A nanobody against a putative bacterial 4-hydroxy-4-methyl-2-oxoglutarate aldolase

This site posed a problem of mixed chemistry. It was largely helical, with a small nonpolar patch set among glutamates, lysines and an arginine, so a binder had to cover the patch while accommodating charges of both signs. All structures and binding effects described here came from computational prediction, not from experiments.

The target, possibly one domain of the aldolase: MYKELSKFSAATICEALGNKGYLPSGIKPIAKDMKVCGPAYTVQTMPRDNVLLHRAYAYAQAGDVLIVNTSGFYEAGYWGDLMSLGAKTKGINGLVIDACVRDADDIEAMGFPVFSRGLCIRGTSNHGDGTLNEPIIIGDVLINPGDIVVGDRDGVVIVPQNKIEETIEKAMAREAKEERTRAELRKGRVSIDIYGWREKFGW

The starting nanobody: EVQLVESGGGLVQTGGSLRLSCTASGSDVFAYFGGWYRQVPGTQYELVAGIIESGRSIYEDSVKGRFTISRDNAKNTLYLQMNSLKPEDTGMYYCAGFADDDSDKSWGQGTQVTVSS

Residues are numbered sequentially along each chain, without an antibody numbering scheme. In the starting model, the nanobody's F33, I52 and I58 gathered around target M172, and its Y32 lay against target A173, K177 and R180. Salt bridges joined binder E53, R56, K64, D101 and K105 to target R180, E175, E4, K177 and E169, respectively. Every substitution was made in the nanobody, and each mutant was compared with the parent, meaning the best design up to that point.

S57→A + F98→G was disfavored by the calculation. In CDR3, F98 had rested on target A173, whereas glycine made no lasting contact. Position 57, in CDR2, only grazed target M172 as either serine or alanine. Binder R56 also lost its hydrogen bond to the target K7 backbone. Removing the ring may have left a gap, but the two substitutions were not separated, and neither was kept.

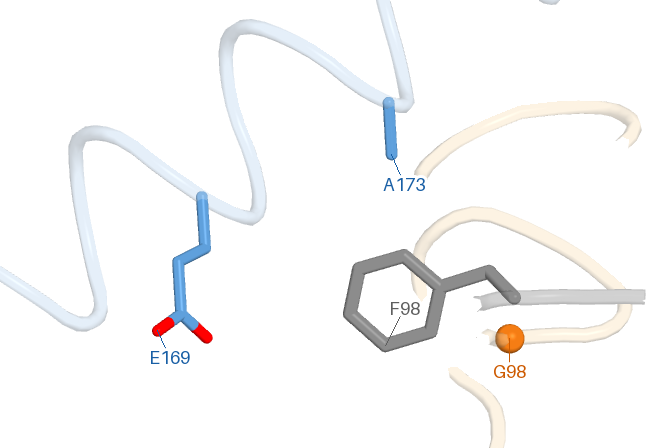
F98→G near target E169 and A173, with the old side chain in gray, the new residue in orange and the target in blue. In every panel, a dashed line is a polar contact in that particular model; only those that persist from model to model count as bonds in the text.

S57→T + I58→F produced a large predicted loss. I58 had been nestled against target E4, I168 and M172, but the mutant could not be placed reliably on the target, so its contacts were unknown. Both substitutions added bulk, and crowding of this stretch of CDR2 was a plausible cause. The parent was retained.

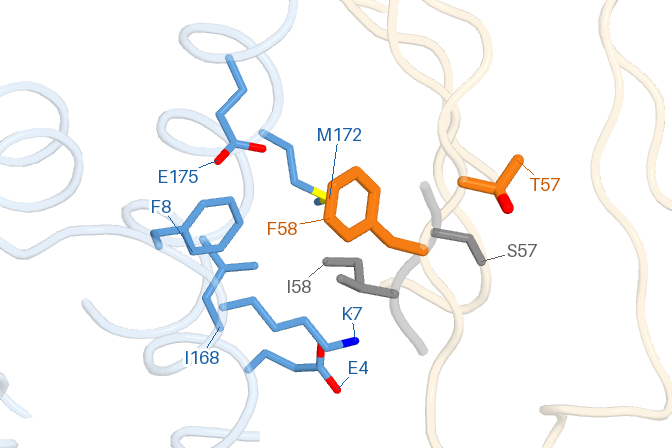
S57→T + I58→F with target E4, K7, F8, I168, M172 and E175.

D28→E + I58→V was predicted to be helpful and became the parent. Valine reached the same target residues as isoleucine, E4, I168 and M172, with one carbon fewer, and neighboring S57 gained a backbone hydrogen bond to target K7. The smaller side chain may have let the strand settle closer. In CDR1, D28 had skimmed target R180, and E28 had no stable partner in this model, although its share of the gain could not be separated.

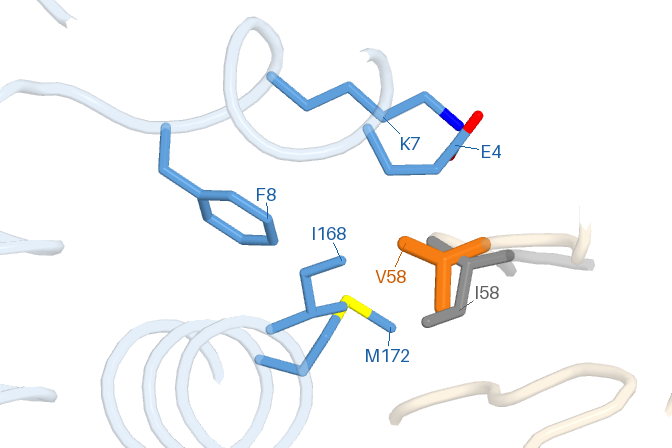
I58→V among target E4, K7, F8, I168 and M172.

S57→L was strongly disfavored by the calculation and was discarded. Serine had supplied the backbone hydrogen bond to target K7, while leucine left the nanobody without a dependable binding position. Leucine has the same backbone groups, so the inference was that its larger, nonpolar side chain disturbed the local fit.

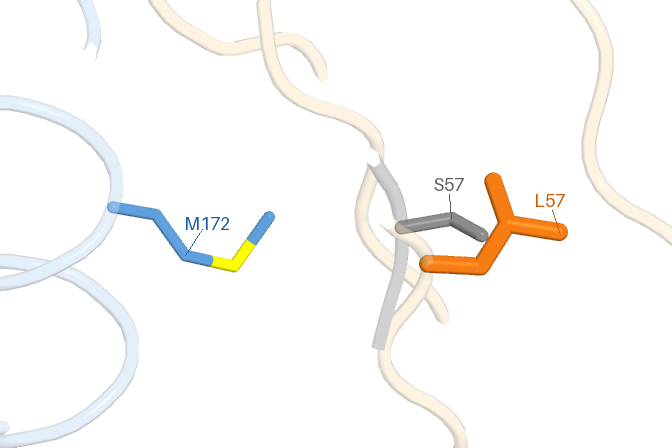
S57→L near target M172.

R56→I gave a predicted gain and was carried forward. This CDR2 arginine had formed a salt bridge with target E175 and a hydrogen bond to the target K7 backbone. Isoleucine gave up both and leaned on target M172. Exposed polar bonds compete with water, and a long side chain pays to be held still, so a compact hydrophobic group at the edge of the patch may have been worth more.

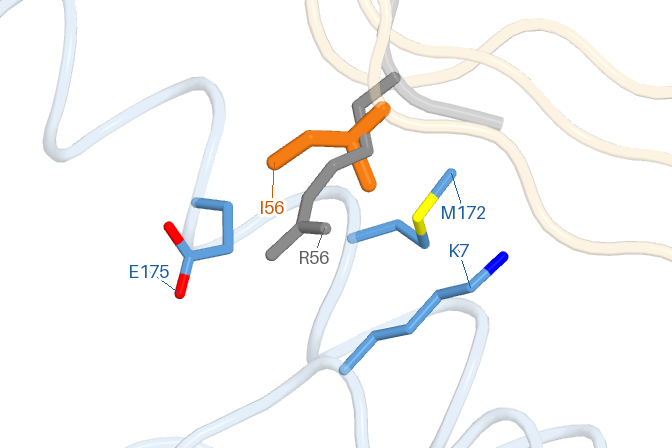
R56→I beside target K7, M172 and E175.

Y59→F made no clear difference to the prediction. This CDR2 tyrosine had only brushed target M1 and E4. With phenylalanine, the position made a backbone hydrogen bond to E4, and binder L47 touched target M1. The hydroxyl appeared dispensable, but the added contacts brought no evident benefit, and Y59 stayed.

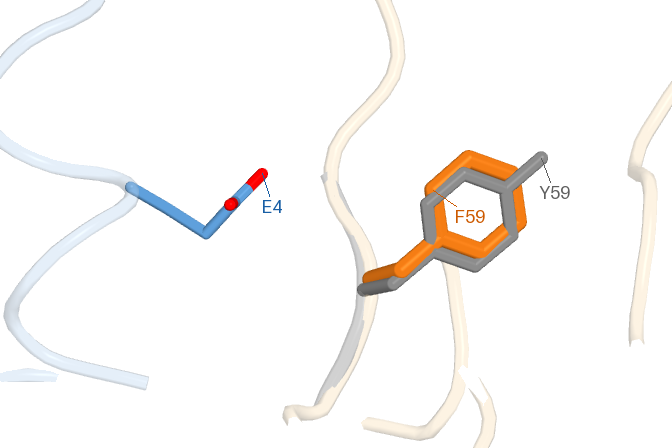
Y59→F next to target E4.

F98→L was superior by the score and became the parent. In the outgoing parent, the ring had lain against target E169. Leucine made only a glancing contact with target A173, and binder F33 also drew away from E169. These contacts did not explain the gain, though less bulk beside a glutamate already engaged by binder Y37 and K105 may have helped.

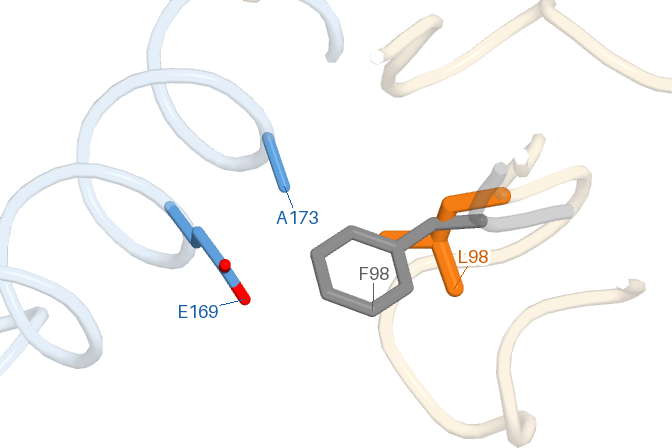
F98→L near target E169 and A173.

D101→S was predicted to be harmless but offered no advantage, so D101 remained. The CDR3 aspartate had pressed against target K177 and formed a salt bridge with it, whereas serine scarcely reached the lysine. That ion pair apparently contributed little overall.

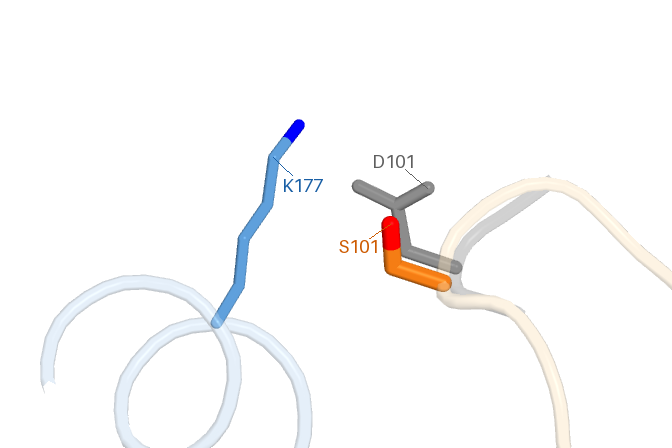
D101→S beside target K177.

Y32→H + S57→G was far inferior by the score and was dropped. In CDR1, tyrosine had lain along target K177, and histidine touched both K177 and A173. Glycine preserved the backbone hydrogen bond from position 57 to target K7. A salt bridge between binder E28 and target R180, present in the parent by this stage, disappeared. That loss, the smaller ring and a more flexible CDR2 were all possible causes.

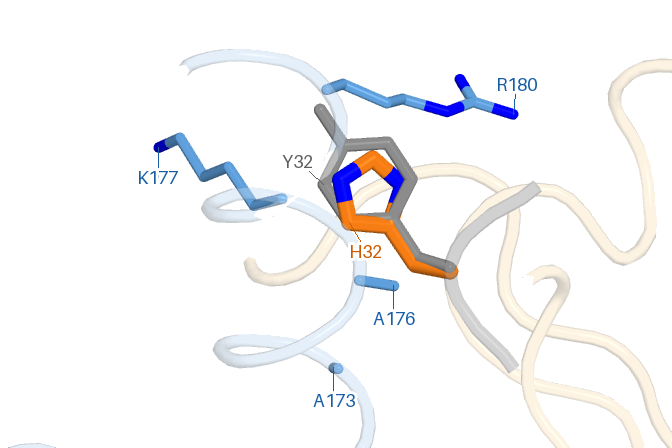
Y32→H against target A173, A176, K177 and R180.

E28→S + Y32→W was predicted to be very harmful, and the parent stood. Serine could not maintain the salt bridge to target R180. Tryptophan spread beyond tyrosine's contact with target K177 to reach A176 and R180, while binder D101 stopped packing against K177. The wider footprint did not rescue the mutant, and the loss could have come from the missing charge, the larger ring or both.

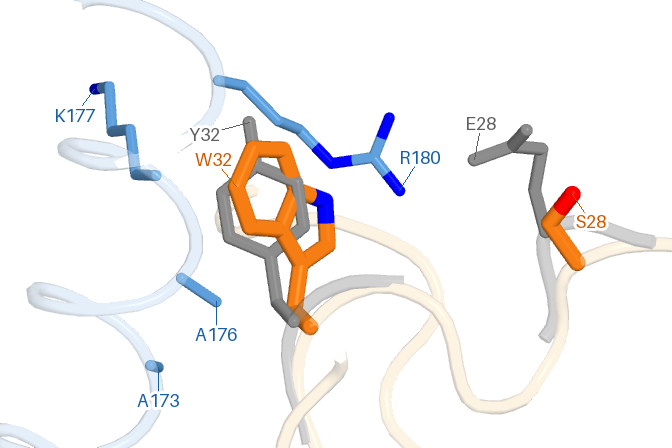
E28→S + Y32→W with target A173, A176, K177 and R180.

For I56→W, the calculation returned a loss. In this parent, I56 and V58 both rested on target F8. Tryptophan touched target K7, F8 and E175, but V58 lost its hold on F8. The bulky ring seemed to gain its contacts at a neighbor's expense, and isoleucine was kept.

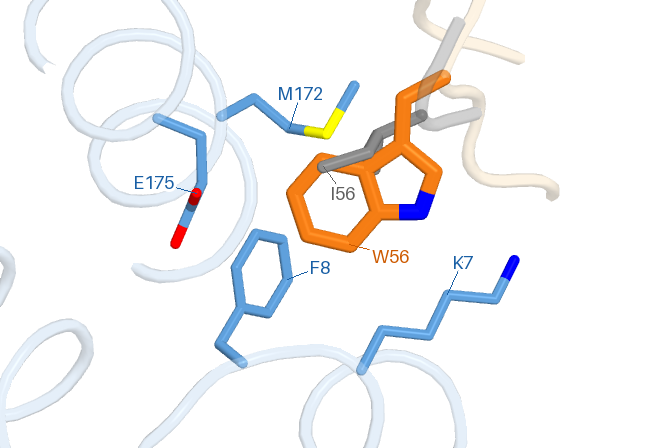
I56→W among target K7, F8, M172 and E175.

Y32→H alone was inferior by the score and was not adopted. Histidine again added target A173 to the K177 contact, so the contacts offered no simple explanation. Tyrosine's ring may have suited the lysine's hydrocarbon stem and charged tip better. The predicted loss was milder than with Y32→H + S57→G, suggesting that glycine at 57 had imposed a further cost.

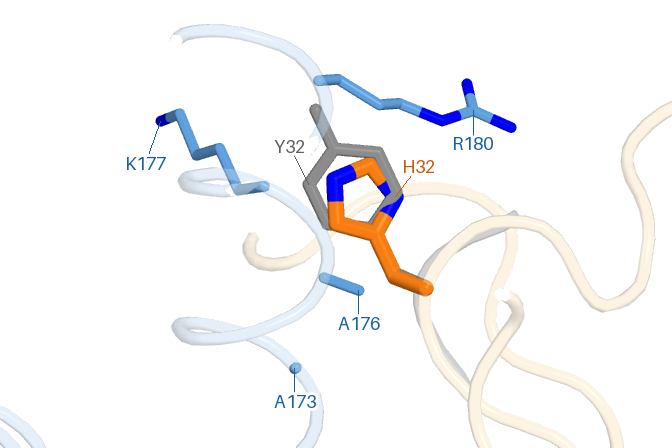
Y32→H alone, with target A173, A176, K177 and R180.

L98→V + D101→G came out neutral in the calculation, leaving the parent in place. Valine lost leucine's faint contact with target A173, and glycine gave up the salt bridge and packing with target K177. Binder D100 formed a new salt bridge with target R180, which may have compensated. As with D101→S, the link to K177 appeared expendable.

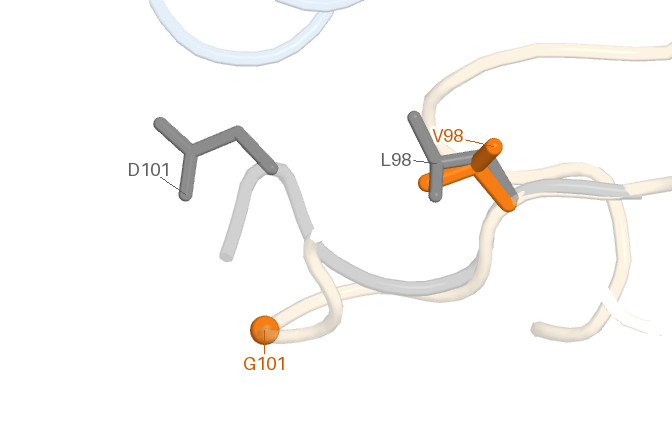
L98→V + D101→G, with the old binder overlaid on the new pose and no target residue near enough to be drawn.

A31→G + Y32→T was predicted to be harmful and was set aside. In CDR1, A31 had lightly touched target A176 and R180, and glycine made a backbone hydrogen bond to R180. Threonine contacted target A173 as well as K177, but the salt bridge from binder E28 to R180 was lost. The result fitted a preference for tyrosine at 32, without isolating it.

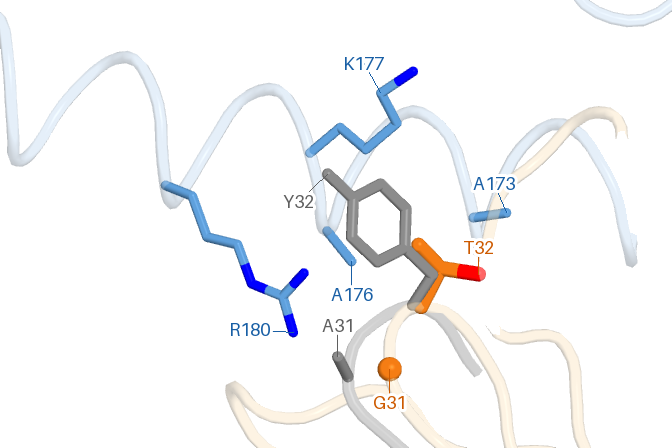
A31→G + Y32→T facing target A173, A176, K177 and R180.

A31→R + I51→W was disfavored by the calculation and was not kept. Where alanine had made only light contact, arginine lay against target R180, bringing two positive charges together. Position 51, in CDR2, barely met target M172 with either side chain, and binder S54 gained a contact with target E179. Repulsion was a likely contributor, although tryptophan could also have strained the nanobody.

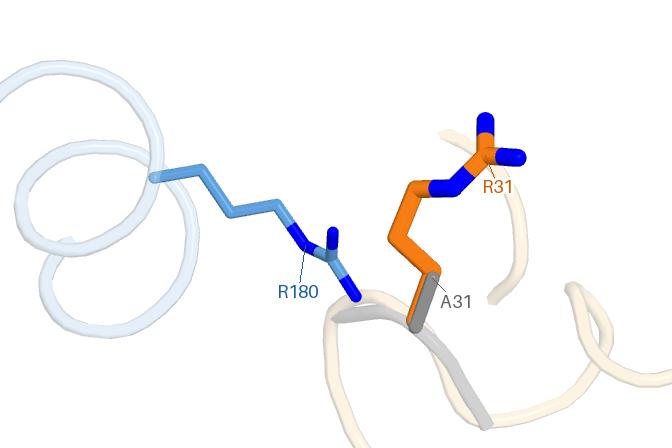
A31→R beside target R180.

The best design overall carried D28→E + R56→I + I58→V + F98→L. It was far superior to the start by the score, and its interface was modelled with confidence.

Its sequence: EVQLVESGGGLVQTGGSLRLSCTASGSEVFAYFGGWYRQVPGTQYELVAGIIESGISVYEDSVKGRFTISRDNAKNTLYLQMNSLKPEDTGMYYCAGLADDDSDKSWGQGTQVTVSS

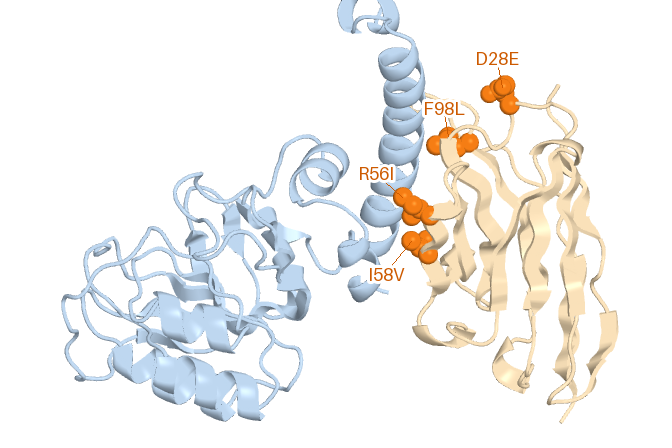
The whole final complex, with the target in pale blue, the nanobody in pale orange and the side chains that differ from the start as orange spheres.

Taken together, the predictions favored moderately sized hydrophobic side chains over the target's F8, I168 and M172 patch. Binder I56 and V58 served there alongside the unchanged F33 and I52, and leucine was preferred to phenylalanine at nearby 98. Serine at 57, with its backbone bonded to target K7, and tyrosine at 32, lying on target K177, were never bettered.

Around the patch, the favored design offered acidic E28 and E53 to target R180, Y37 and K105 to target E169, and K64 to target E4. Its framework also held target E165 through L47 and target M1 through E60 and D61. Of these positions only 28 was varied, and never alone, while the salt bridges from 56 and 101 appeared optional. The predictions argued against tryptophan at 56, leucine at 57 and histidine at 32. Less certainly, because the evidence came from paired substitutions, they also argued against glycine at 57, an aromatic ring at 58 and a positive charge facing target R180.